Client: The target is a DUF465 domain-containing protein from Alphaproteobacteria.

Target sequence: MRSSFQPKGRSLGMSNTPHTLGEEFPGQLEAIHALKAKNARFAQILEEYDSVNDRIHRAETKIEPVSQEEETNLRKQRLALKDRIAEALAEA

Starting nanobody sequence: QLQLVESGGGLVQAGGSMRLSCAASGSIIGYRVGWHRQAPGKQRELVAAIEVLTTTYDDSVKGRFTISRDNTKNTVYLQMNSLKVEDTAVYYCARYGFSENADDYWGQGTQVTVSS

This is the structural model for those sequences.
């Protein structure tokens, strides 16, 4: 395990967030990291996925509540971003 | 196969405004989408592009044109203000492929004519 990569005390509340990239793409994190390193547009899509996913989590836990319509729109965005990630990985 | 249909073009006086629409037959969420234009006798050029969080503009249209999108309608817009005669062109909507090996999709174009 690479302990120097994961500093102590960085137990983010976002680490309890469901729908992480590792959960959604099991066994594919190495491919994701490789493509991120060489494709800036792919790196942007990963950042967008994490951002939308965080917003959904904050809405679900009432940290930042939103309307039911907005929550539905966010879930549609997350699904579309996941499809884009899957497409990019399939083409790599 | 994704289809893109532009609308909203026409004749407008210099100094005026016009809004172009690009309706997609399928989801464009997560894709980069842009507007290009081609004036008579000139090469097609990028005008504006939008991704999920970022926008880019050609220097000739900065401060005058605004690209935006409505994901619930699968539609991208180009708001054109302070129009000039040199903005006269056929305007094309494009949805770009993610990688250089993926296909781009193009609309058929809409004419914008700016009269003095």
């Amino acid at each position: 395990m690479r302990s120097s990569f994961q500093p102590k005390g960085r137990s983010l509340g976002m680490s309890n967030t469901p729908h992480t990239l590792g959960e959604e793409f099991p066994g594919q994190l190495e491919a994701i990291h490789a493509l991120k390193a060489k494709n800036a547009r792919f790196a942007q899509i990963l950042e967008e996925y994490d951002s939308v996913n965080d917003r959904i989590h904050r809405a679900e836990t009432k940290i930042e509540p939103v309307s039911q319509e907005e929550e539905t729109n966010l879930r549609k965005q997350r699904l579309a971003l996941k499809d884009r990630i899957a497409e990019a990985l399939a083409e790599a | 196969q994704l289809q893109l249909v532009e609308s909203g073009g026409g004749l407008v006086q210099a100094g005026g405004s016009m809004r172009l629409s690009c309706a997609a037959s399928g989801s464009i969420i997560g894709y980069r989408v842009g507007w290009h234009r081609q004036a008579p006798g000139k090469q097609r050029e990028l005008v504006a592009a939008i991704e999920v969080l970022t926008t880019t503009y050609d220097d000739s249209v900065k401060g005058r044109f605004t690209i935006s999108r409505d994901n619930t309608k699968n539609t991208v817009y180009l708001q054109m203000n302070s129009l000039k005669v040199e903005d006269t062109a056929v305007y094309y909507c494009a949805r770009y492929g993610f990688s250089e090996n993926a296909d781009d999709y193009w609309g058929q174009g809409t004419q914008v004519t700016v009269s003095s």

Consultant: Every structure and change in binding here comes from a computational model judging predicted interfaces, not from measurement.

Client: Numbering each chain sequentially, the first trial is I29K in the binder's CDR1. What happens?

Consultant: The starting design has no reliable pose on the target, so I29 has no contacts to describe. With lysine, predicted binding is weaker, and the start remains the parent, the design that substitutions build on. The variant's placement is also uncertain, leaving the loss unexplained.

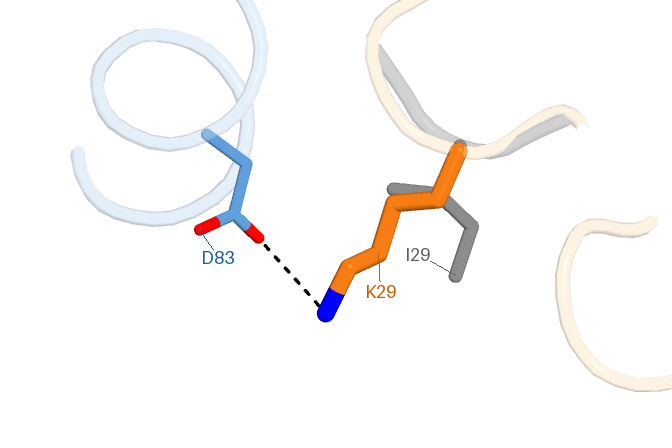
I29K near target D83, with the old binder laid onto the new pose; the old side chain is gray, the new one orange and target residues blue. Throughout, dashed lines are the polar contacts of just the one model drawn; the text counts only contacts that most of the models share.

Client: What about T54N, in CDR2?

Consultant: T54's partners are likewise unknown. The variant scores about level with the parent and is not kept. Exchanging one small polar residue for another leaves the pose unsettled.

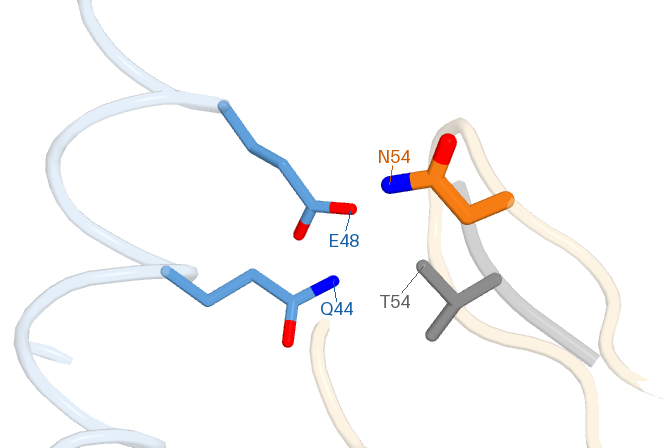
T54N with target Q44 and E48.

Client: And L53W, next door?

Consultant: L53 cannot be placed against the target either. Predicted binding is essentially unchanged, so the parent stays. The tryptophan rests against target Q44 and E47, but those contacts bring no clear advantage.

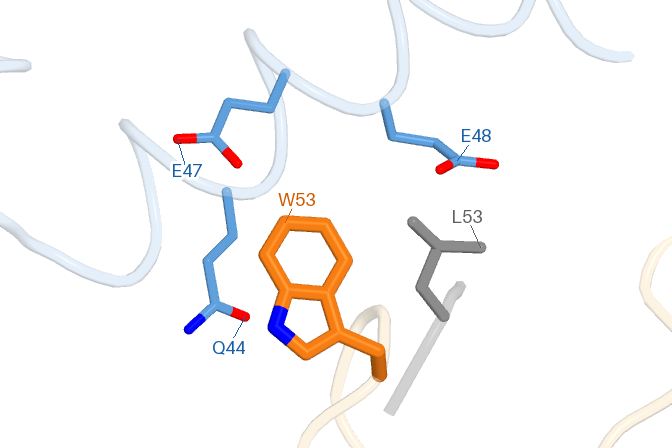
L53W with target Q44, E47 and E48.

Client: How does L53N compare with the parent?

Consultant: It replaces the same unplaced leucine with a small amide. This variant scores below the parent and is dropped. Losing hydrophobic surface may matter, though there is no dependable pose to support that reading.

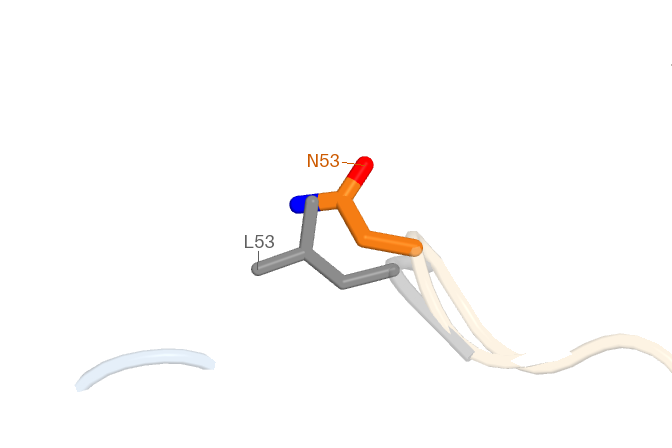
L53N, with the old binder laid onto the new pose and no target residue close enough to draw.

Client: What does S99I do in CDR3?

Consultant: S99 has no assignable contacts in the parent. The variant is expected to be a stronger binder and becomes the new parent. It now has a credible pose, although I99 only grazes target R41. So slight a contact hardly explains the gain; the branched side chain may instead favor a loop shape that suits the target.

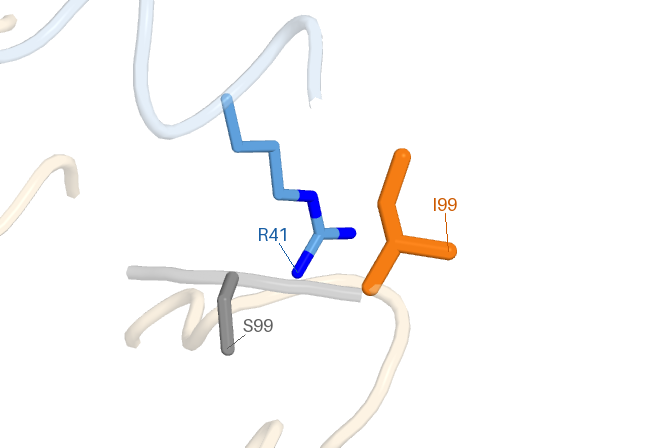
S99I near target R41, with the old binder laid onto the new pose.

Client: On that parent, what comes of L53K?

Consultant: Binder L53 now lies against target S51 and V52, and its backbone hydrogen-bonds to target E48. Predicted binding is far weaker with lysine, so leucine stays. The variant loses its reliable pose. A flexible, charged side chain probably substitutes poorly for leucine's compact packing on this helix, even with an acidic residue nearby.

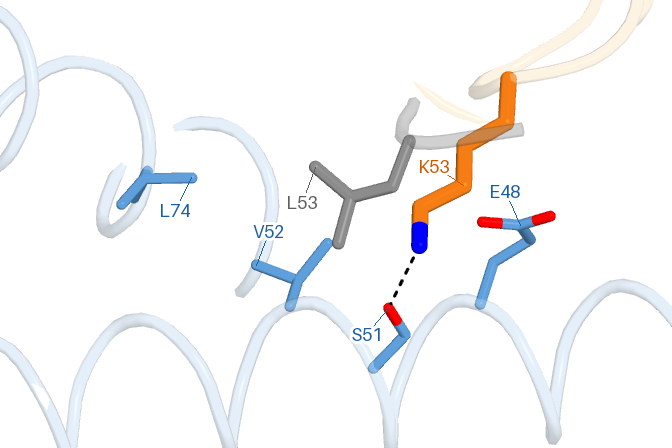
L53K with target E48, S51, V52 and L74.

Client: And V52W, at the binder's own position 52?

Consultant: This CDR2 valine contacts target V52 and Q77, and its backbone also bonds to target E48. The variant scores far below the parent and is discarded. It can no longer be placed with confidence. The likely trouble is size, since an indole ring needs much more room against the target helices than valine does.

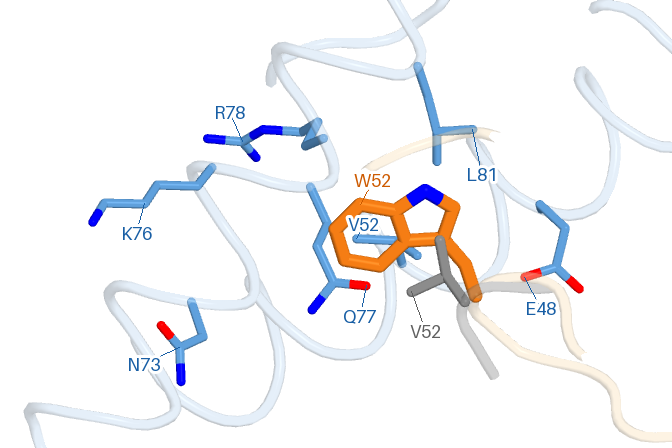
Binder V52W laid onto the parent's pose, with target E48, V52, N73, K76, Q77, R78 and L81.

Client: What does T54N do with S99I present?

Consultant: In this parent, T54 hydrogen-bonds to target E48. The two designs score about the same, and threonine is retained. Asparagine makes only marginal contact with E48, which suggests that threonine's particular bond is not essential.

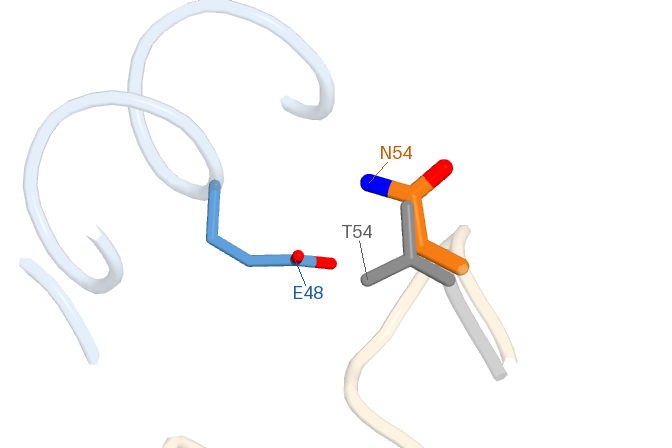
T54N beside target E48.

Client: How about E100N, in CDR3?

Consultant: E100 has no consistent contact with the target. Predicted binding holds about steady, so the parent is unchanged. N100 just brushes target R41. Elsewhere, the backbone of binder I99 gains a hydrogen bond to target N39, while binder D103 comes near the similarly charged target E91. Binder I29 and F98 lose their packing with target Q77 and F42, respectively, and binder G30 loses its backbone bond to target R84. These shifts may roughly offset one another.

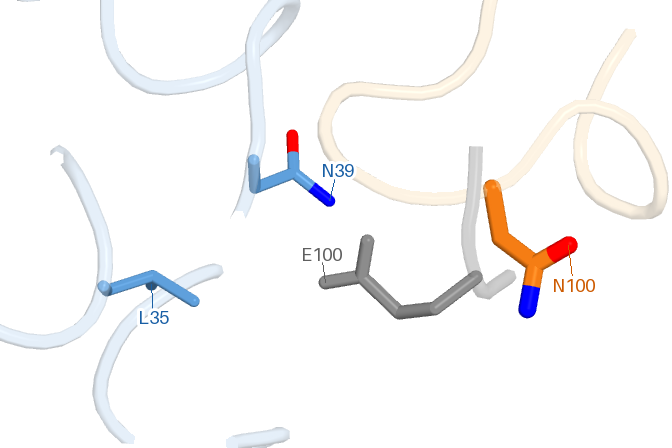
E100N with target L35 and N39.

Client: And E100Q?

Consultant: This turns the same loosely placed glutamate into an amide of equal length. The variant is expected to be a weaker binder, so E100 stays. Q100 scarcely reaches target N39, and binder I99 gains contact with target A88. However, binder D104 loses its salt bridge to target R41, and the V52 residues of the two chains separate. Those indirect losses are a likelier cause than removal of the charge, which asparagine also removes.

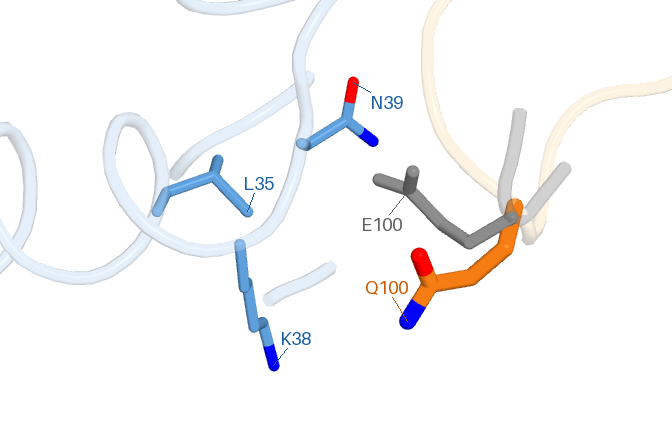
E100Q with target L35, K38 and N39.

Client: What happens with R32K in CDR1?

Consultant: R32 has no steady partner on the target. Lysine scores above the parent and is carried forward alongside S99I. K32 makes only a glancing contact with target Q44. A smaller positive group may be easier to accommodate there, but the contacts say little about why.

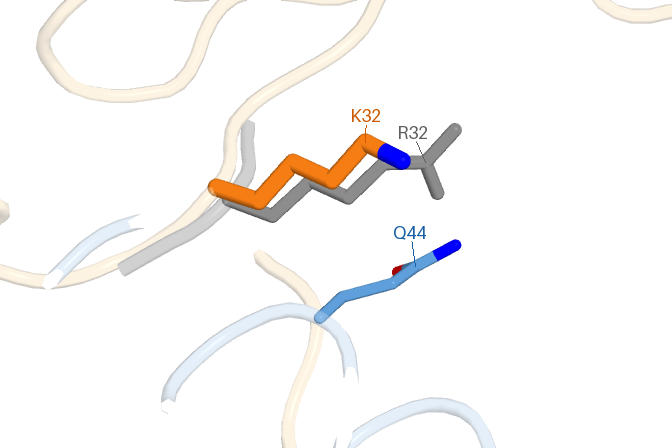
R32K beside target Q44.

Client: How does L53Y fare?

Consultant: L53 still sits against target S51 and V52, with its backbone bonded to target E48. The variant is expected to be a much weaker binder and is set aside. Yet tyrosine keeps those contacts and adds both packing and a hydrogen bond with target R55, while binder V52 loses its packing against target E48. The ring may nudge the loop out of its close fit, though that only partly explains so large a drop. Added contacts need not make a better design.

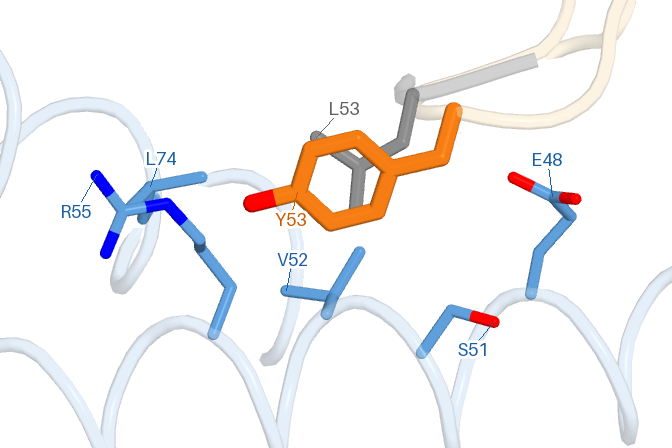
L53Y with target E48, S51, V52, R55 and L74.

Client: What about I29L, in CDR1?

Consultant: I29 lies along a target helix, touching K76, Q77 and A80. Predicted binding is stronger with leucine, and this variant becomes the parent. L29 keeps Q77 and A80 but no longer touches K76. The two side chains are equally large and both hydrophobic, so moving the branch point presumably gives a more comfortable fit.

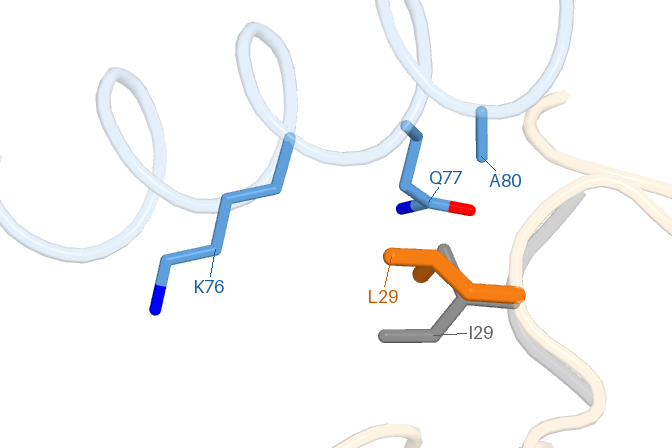
I29L with target K76, Q77 and A80.

Client: And F98E, in CDR3?

Consultant: F98 nestles against target F42, I45, R84 and A88. The variant scores below the parent, so phenylalanine remains. Glutamate still touches I45 and R84 and forms a salt bridge with the latter, while binder I99 gains contact with target N39. But E98 gives up F42 and A88 and sits near the negatively charged target E87. The salt bridge probably cannot repay that repulsion and the lost hydrophobic packing.

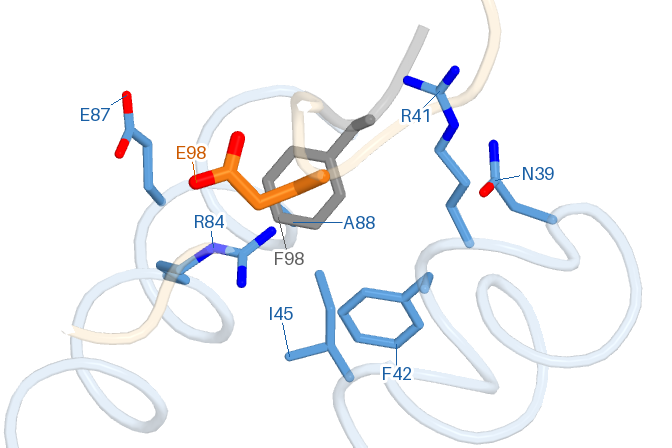
F98E with target N39, R41, F42, I45, R84, E87 and A88.

Client: What does E51L do in CDR2?

Consultant: Binder E51 lies against target E48, with their negative charges close together. The leucine variant is expected to be a stronger binder and takes over as the parent. L51 keeps the contact with E48 and also reaches target I45. It likely helps both by removing repulsion and by offering a nonpolar surface to the isoleucine.

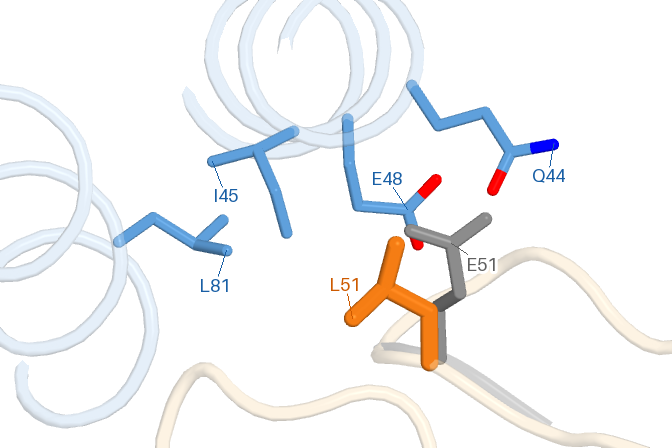
E51L with target Q44, I45, E48 and L81.

Client: What is the effect of F98L?

Consultant: Here F98 contacts target R41, F42, I45, R84 and A88, and its backbone hydrogen-bonds to target N39. Predicted binding is about the same, so the parent keeps phenylalanine. Leucine preserves all of these except R84. Binder G30 gains a backbone bond to target Q77, binder L53 reaches target R55, and binder framework residue N71 switches its hydrogen bond from target Q77 to N73. Taken with F98E, this suggests that hydrophobicity matters more here than an aromatic ring.

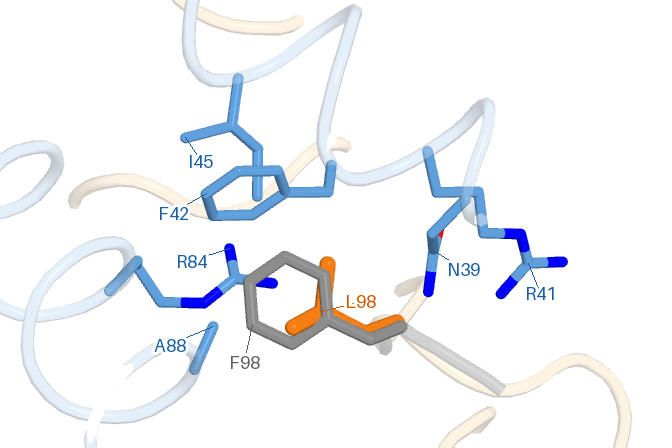
F98L with target N39, R41, F42, I45, R84 and A88.

Client: Which design is best overall?

Consultant: The one carrying I29L/R32K/E51L/S99I. Its predicted binding is far stronger than the starting design's, and its interface is modelled with confidence.

Final sequence: QLQLVESGGGLVQAGGSMRLSCAASGSILGYKVGWHRQAPGKQRELVAAILVLTTTYDDSVKGRFTISRDNTKNTVYLQMNSLKVEDTAVYYCARYGFIENADDYWGQGTQVTVSS

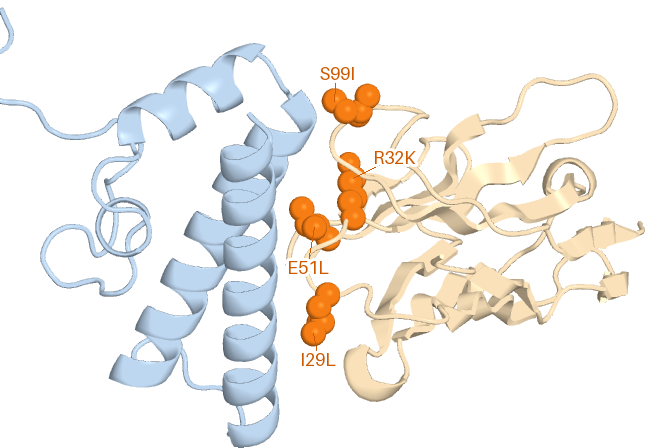
The whole final complex, with the target pale blue, the binder pale orange and side chains that differ from the start as orange spheres.

Client: So what does this target want from a binder?

Consultant: The predictions favor compact hydrophobic side chains against its helices, supported by backbone hydrogen bonds. In CDR2, the backbones of V52, L53 and T54 all bond to target E48. Binder L51 covers target I45, binder V52 fits against target V52, Q77 and L81, and binder L53 rests on target S51 and V52. Position 54 accepts threonine or asparagine.

In CDR3, they favor phenylalanine or leucine at 98 for the patch formed by target F42, I45 and A88, and isoleucine over serine at 99, despite its scant direct contact. Target R41 is held by the binder's G97 backbone, E100 and a salt bridge from D104. In CDR1, they favor leucine at 29 against target Q77 and lysine at 32, which hydrogen-bonds to target Q44 in the final design. Binder G30 and Y31 engage target R84, and binder N71 bonds to target Q77, though no trial varies those positions.

On the binder, the predictions argue against acidic residues at 51 and 98, where the target has acids of its own nearby, and against lysine at 29 and glutamine at 100. Above all, they favor preserving the fit of CDR2: asparagine at 53 scores below its parent, and tryptophan at 52 or lysine or tyrosine at 53 scores far below.